# Mutating an antibody Fv against a TrmB-family protein

The target is a putative TrmB-family transcription factor from Gammaproteobacteria.

Target sequence: MLKRVMQLGRADIGEIAQGLPQERSVVSRHLQMLLEAGIVRGTKVSRQMFYEVDGPAVVARLEAILEHMKSLAPFCCPGTS

Starting Fv, numbered sequentially along each chain: VH: QVQLQQSGAELVKPGASVKLSCKASGYNFAINYMQWVKQRPGQGLEWIGEIFPVLGTTNYNQKFKGKATLTVDTSSSTAYMQLSSLTSEDSAVYYCANLDYENDYWGQGTTLTVSS VL: DVVMTQTPLSLPVSLGDQASISCRSSQSLLSSNGNNYLHWYLQKPGQSPKLLIYKASNRFSGVPDRFSGSGSGTDFTLKISRVEAEDLGVYFCSQDKTLPPTFGGGTKLEIK

Predicted structure:
């Protein structure tokens, strides 16, 4: 599902579901999970909802994780740094 | 199969508060805006506001800020609207609605009467 | 707020007549994406409103083709080619290009 949203860029739920084998209800539940996690954001235009990957939010989260792992590397991680 | 079931009619005194409910079934409540609309007898429709249940984010008509508070309980698929400091101007039928993307689902309406 | 002005306020007709309802907005409802965010509803007595036309000219699912919408920018028209008894009630236009969404005052379609 996330791959499909990335391929479309910005799309409504119908466009997302059209390219997936899953039932519409399964697609809808996965969108809910991605919205809750902040990986996807929704934009409303009139009565229509569009979804896209929140690239900056995802990058910011990955950068925070990487920075945390770097701070732990001297103390917890075996092997070479 | 989609249903928006609203709470029953309310008769209240001026100055009180009331909390109206709207229970949704038949669709994914969490990712669909729930909207609230006011209709006074012989008058048109007024949009009160909307809530995006998954995030709890709201948009209010400025006219209803301080009057209406929208909340949800996602686990029970129920939306709520609290109306405070009631006056006779608040007497109306109130609708909840799911109007997102070619959807046209309306609750049956809840009649609120504010009378001394 | 965008003001929505409907005319006429009351429209008496005979069954089988053509009916025409006008809606004018105080601001353009035409978006840069080419859509007009103007919608038409019918409220029958004792019922909640029902969508007829969305984005000026698109019939909602299950709406008979005797209903048509037209117009752009600030001037819009709903036409009913042959009025049937089930078409009686109050018609509202609405806009949701600009928050808050706003409604026209309504047009009551009634028997002469």

All structures and binding effects described here are computed predictions, not measurements.

## 1. Heavy-chain D100T

Heavy-chain D100, in CDR-H3, only grazes target R47. Would you estimate that D100T strengthens, weakens or preserves binding?

Result: Strengthens, by this prediction, so D100T is kept. Threonine also just grazes R47, but heavy-chain N28 and Y101 gain hydrogen bonds to target Q32 and S46, respectively, and light-chain D96 gains a salt bridge to R47. Removing a nearby negative charge may free the arginine for that pairing.

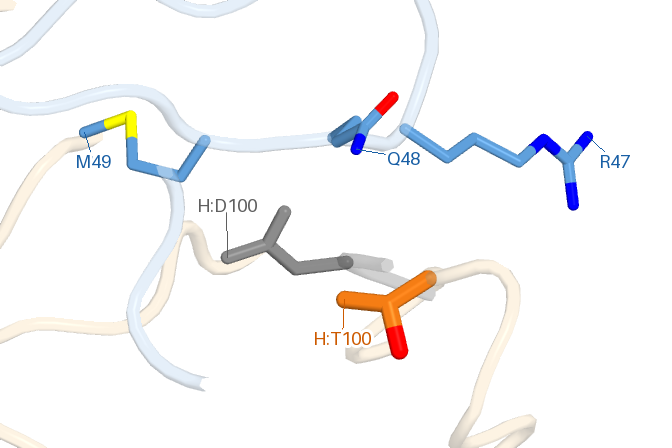
Heavy-chain D100T near target R47, Q48 and M49, with the old side chain gray, the new one orange and target residues blue. Here and below, any dashes link polar atoms that lie close in one sampled model; only those that persist from model to model count as bonds in the text.

## 2. Heavy-chain I31Y and L99Q

In CDR-H1, I31 packs against target helix residues S28, Q32 and L35. In CDR-H3, L99 lies against target R47. Is this mutant predicted to be better, worse or tied with the best design so far?

Result: Far worse, with no reliable pose. Tyrosine may crowd the helix, or glutamine may be too polar to replace leucine; either could be responsible.

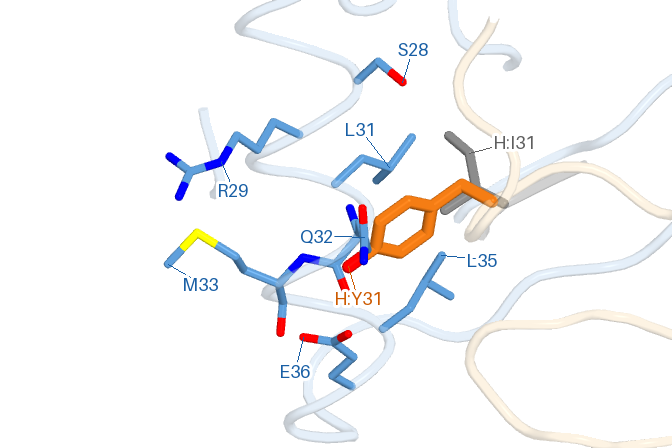
Heavy-chain I31Y, overlaid on the earlier pose, near target S28, L31, Q32 and L35.

## 3. Heavy-chain L55K and light-chain N33D

Heavy-chain L55, in CDR-H2, brushes target L35, while light-chain N33, in CDR-L1, has no lasting contact. Does this mutant enhance predicted binding?

Result: Yes, enhanced, and both mutations stay. K55 hydrogen-bonds to the backbone of target L35, which leucine's side chain cannot do, and D33 remains clear of the target. The new bond is a plausible cause, though neither mutation is tested alone.

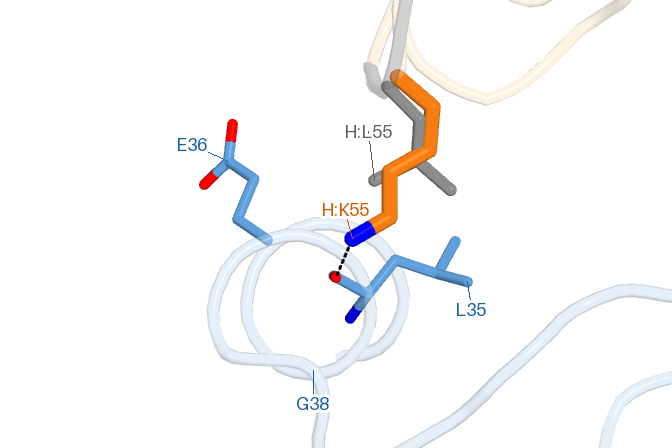
Heavy-chain L55K beside target L35, E36 and G38.

## 4. Heavy-chain E50I and light-chain D96S

Heavy-chain E50, in CDR-H2, forms a salt bridge with target K44. Light-chain D96, in CDR-L3, packs against and hydrogen-bonds to target S46, and pairs with R47. Does this mutant raise, lower or preserve computed affinity?

Result: Lowers it sharply, and the Fv's placement becomes uncertain. Both acids face a positively charged stretch of the target, so losing either could be costly.

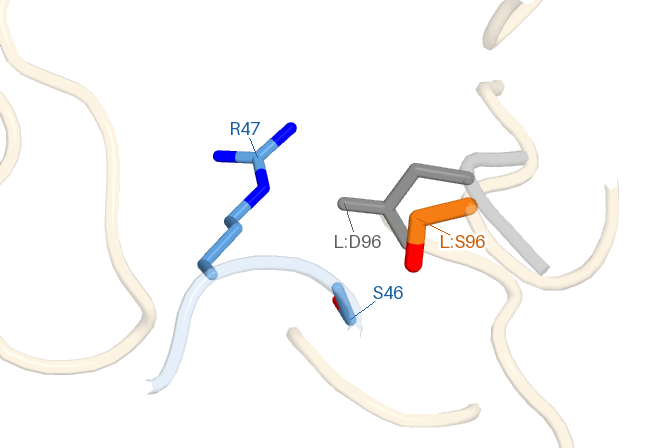
Light-chain D96S, overlaid on the earlier pose, with target S46 and R47.

## 5. Heavy-chain F52W and L99F

F52, in CDR-H2, rests on target strand residue M49, and L99 on target R47. Would these mutations hurt the binder's predicted grip?

Result: No, they would improve it, and both are carried forward. W52 keeps M49 and also reaches target L35 and G42, while F99 still covers R47. The larger tryptophan ring may fill space between helix and strands, but the credit belongs to the pair.

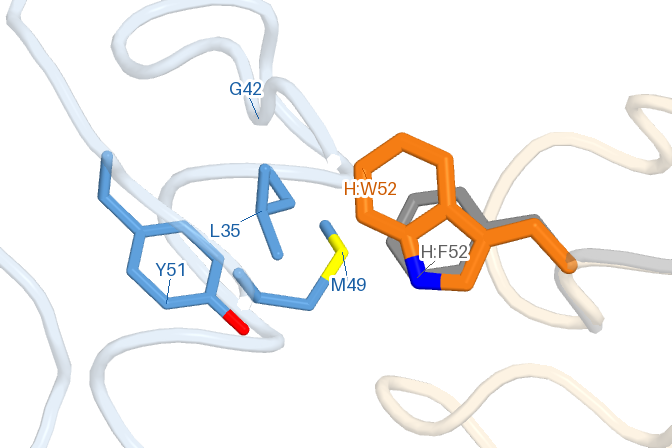
Heavy-chain F52W among target L35, G42, M49 and Y51.

## 6. Heavy-chain V54N

V54, in CDR-H2, sits against target L35 and E36. Is V54N likely to harm modelled binding?

Result: Yes, likely very harmful, leaving no trustworthy pose. A polar amide is probably a poor substitute for valine against the hydrophobic L35.

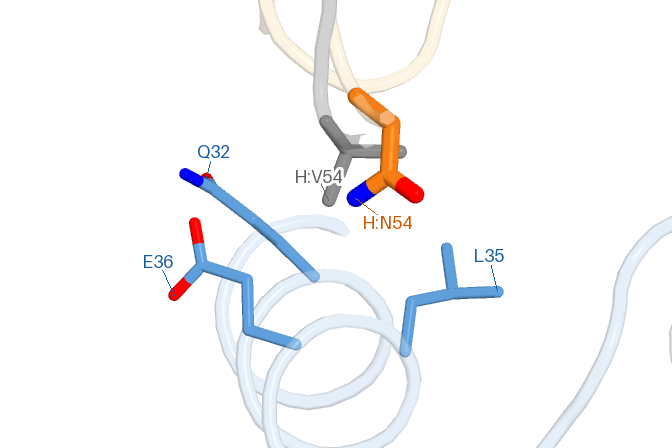
Heavy-chain V54N near target Q32, L35 and E36.

## 7. Heavy-chain I31S

I31 still lies across target S28, Q32 and L35. By your estimate, does I31S strengthen, weaken or preserve binding?

Result: Weakens it greatly, by this prediction, and no dependable pose emerges. This single mutation shows that the position matters. Small, polar serine presumably cannot cover the helix as isoleucine does.

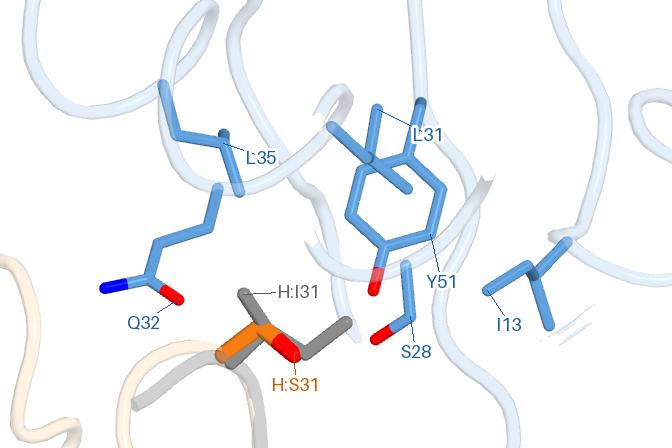
Heavy-chain I31S, overlaid on the earlier pose, near target S28, L31, Q32 and L35.

## 8. Heavy-chain F99M

F99 packs against target R47. Would you tag F99M's predicted binding as better, worse or a tie?

Result: Roughly a tie, so phenylalanine stays. Methionine also packs against R47, suggesting that a ring is not essential. A salt bridge between heavy-chain E102 and target R24 disappears at little apparent cost.

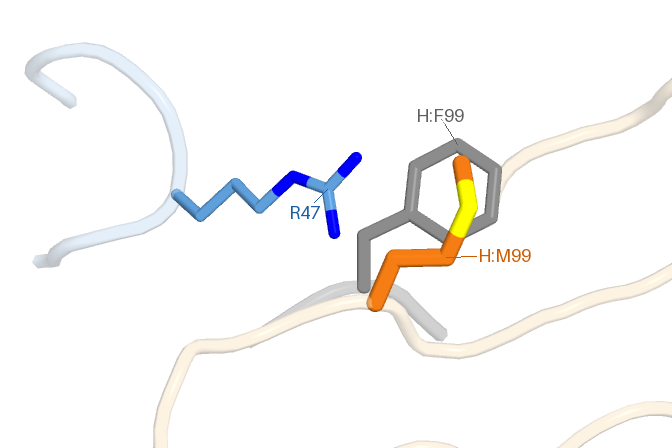
Heavy-chain F99M with target R47.

## 9. Heavy-chain K55S and light-chain D96Y

Heavy-chain K55 bonds to the backbone of target L35, and light-chain D96 engages target S46 and R47. Is predicted binding enhanced in this mutant?

Result: No, greatly diminished, without a credible pose. Serine may be too short to reach that backbone, while tyrosine trades a compact charge for a bulky ring. The two effects cannot be separated.

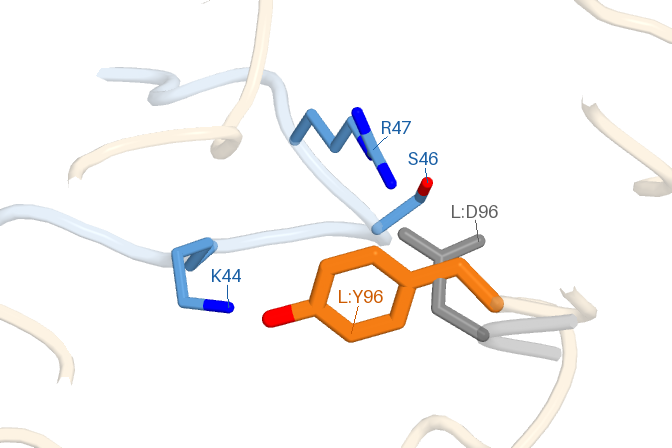
Light-chain D96Y, overlaid on the earlier pose, with target K44, S46 and R47.

## 10. Heavy-chain N28G and A30T

In CDR-H1, N28 hydrogen-bonds to target S28, including its backbone, and to Q32. Heavy-chain A30 nestles against Q32. Do these mutations raise, lower or preserve expected affinity?

Result: They lower it steeply, and the pose is unresolved. Glycine has no side chain to make those bonds, and threonine may be too large for alanine's place.

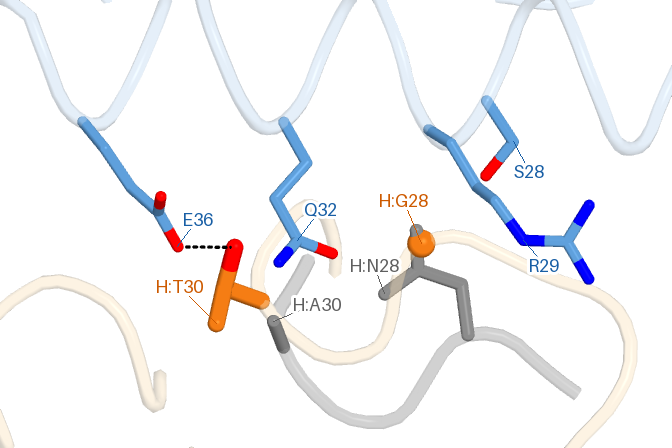
Heavy-chain N28G and A30T near target S28, R29, Q32 and E36.

## 11. Heavy-chain E102I

In the best design so far, E102 of CDR-H3 forms a salt bridge with target R24. Would E102I hurt the modelled grip?

Result: Yes, it would weaken it severely, with no convincing pose. Isoleucine cannot pair with arginine, yet F99M loses that bridge and ties, so the bridge alone does not explain this. A branched hydrophobic residue may also disturb the loop.

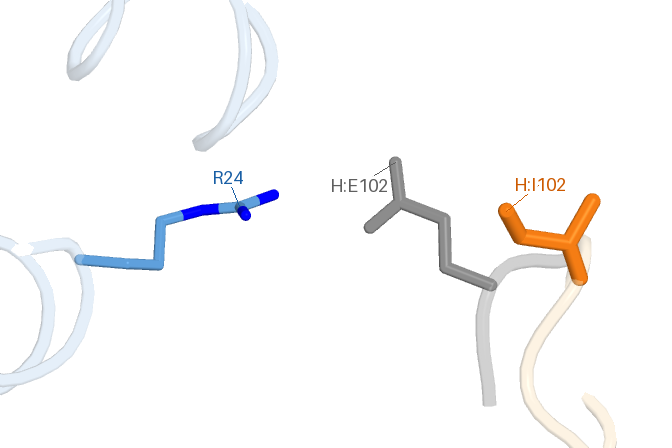
Heavy-chain E102I, overlaid on the earlier pose, with target R24.

## 12. Heavy-chain F99L and light-chain D96S

Heavy-chain F99 covers target R47, while light-chain D96 contacts both S46 and R47. Is this pair of mutations likely to harm predicted binding?

Result: Yes, likely very harmful, with no settled pose. Earlier designs accommodate leucine at heavy-chain 99, so suspicion falls on D96S. Every mutant replacing light-chain D96 fares much worse, although each carries a second mutation.

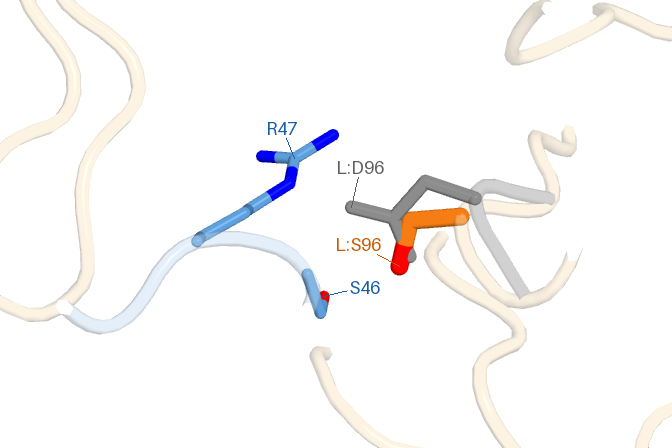
Light-chain D96S, overlaid on the earlier pose, beside target S46 and R47.

## 13. Heavy-chain F99W and Y101K

F99 and Y101 of CDR-H3 both lie against target R47, and Y101 hydrogen-bonds to target S46. Would you estimate that this mutant strengthens, weakens or preserves binding?

Result: Strengthens, by this prediction, and both mutations are kept. W99 stays on R47. K101 forms a salt bridge with target D12, packs against Q48 and bonds backbone to backbone with R47.

Heavy-chain T100 and N103 also gain backbone hydrogen bonds to R47, while light-chain H39 and D96 lose their contacts with it. CDR-H3 seems to take over more of the hold on this arginine, though neither mutation can be credited alone.

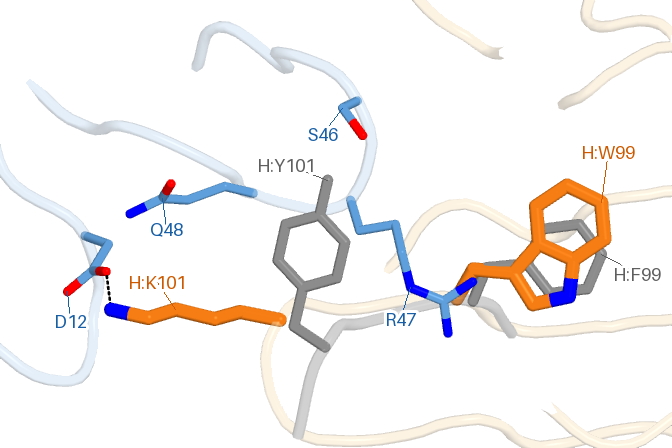
Heavy-chain Y101K and F99W with target D12, S46, R47 and Q48.

## 14. Heavy-chain N28L and I31V

N28 hydrogen-bonds to target S28 and Q32, and heavy-chain I31 packs against those two and L35. Is this mutant's predicted binding better, worse or tied?

Result: Worse. L28 rests on target S28 and R29 without the hydrogen bonds, and the shorter V31 reaches only Q32. Both losses probably loosen the hold on the helix.

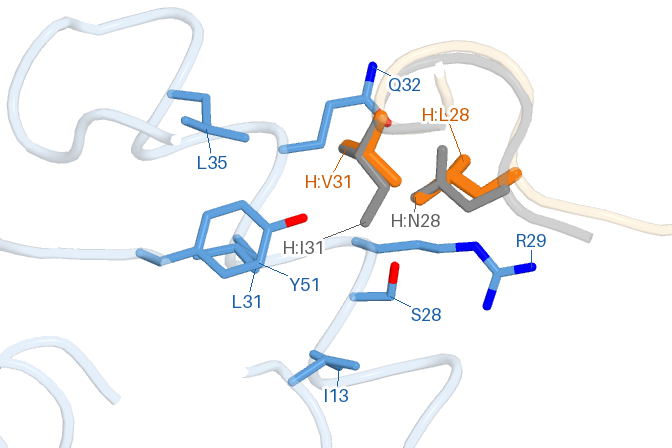
Heavy-chain I31V and N28L near target S28, R29, Q32 and L35.

## 15. Heavy-chain I31F and light-chain Y37N

Heavy-chain I31 contacts target S28, Q32 and L35, and light-chain Y37, in CDR-L1, leans on target S46. Does this mutant enhance computed binding?

Result: No, greatly diminished. F31 keeps isoleucine's contacts and adds target I13, L31 and Y51. However, heavy-chain N28 loses its bond to the target S28 backbone, and light-chain N37 only skims S46. The ring may displace CDR-H1, or losing tyrosine may outweigh the added packing.

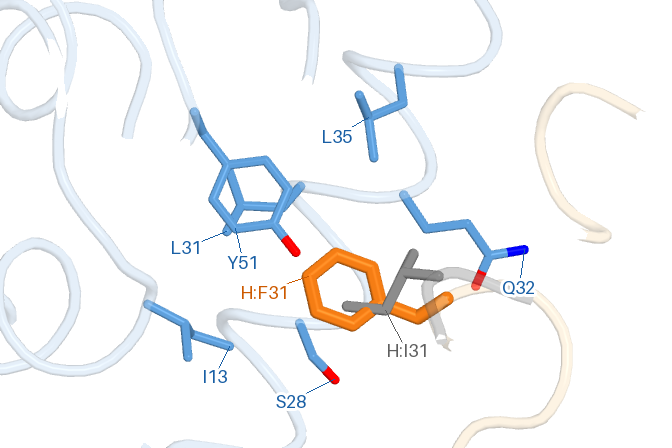
Heavy-chain I31F among target I13, S28, L31, Q32, L35 and Y51.

## What this target wants from a binder

The best design overall is mutant 13, carrying heavy-chain F52W, L55K, L99W, D100T and Y101K with light-chain N33D. It is predicted to bind far better than the starting Fv, with a confidently modelled interface.

Final sequence: VH: QVQLQQSGAELVKPGASVKLSCKASGYNFAINYMQWVKQRPGQGLEWIGEIWPVKGTTNYNQKFKGKATLTVDTSSSTAYMQLSSLTSEDSAVYYCANWTKENDYWGQGTTLTVSS VL: DVVMTQTPLSLPVSLGDQASISCRSSQSLLSSDGNNYLHWYLQKPGQSPKLLIYKASNRFSGVPDRFSGSGSGTDFTLKISRVEAEDLGVYFCSQDKTLPPTFGGGTKLEIK

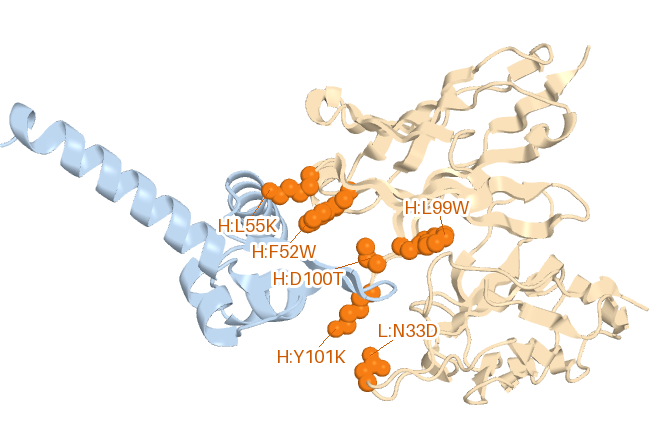
The final complex, with the target pale blue, the binder pale orange and side chains that differ from the start as orange spheres.

Along the target helix, the predictions favor heavy-chain N28 for hydrogen bonds, a small A30, aliphatic I31 and V54, and K55 reaching the backbone. Heavy-chain W52 spans helix and strands, while Y33 packs against target K44 and M49.

Around target R47, they favor a sizeable hydrophobic residue at heavy-chain 99, threonine over aspartate at 100, and backbone hydrogen bonds from CDR-H3. Light-chain Y41 also bonds to R47, and light-chain Y37 and D96 hold S46. Complementary charges complete the interface: heavy-chain E50, K101, E102 and D104 pair with target K44, D12, R24 and R47, respectively.

The clearest things to avoid, each predicted from a single mutation, are heavy-chain I31S, V54N and E102I. Double mutants also caution against replacing heavy-chain N28, heavy-chain E50 or light-chain D96, and against an aromatic ring at heavy-chain 31, even one that touches more of the target.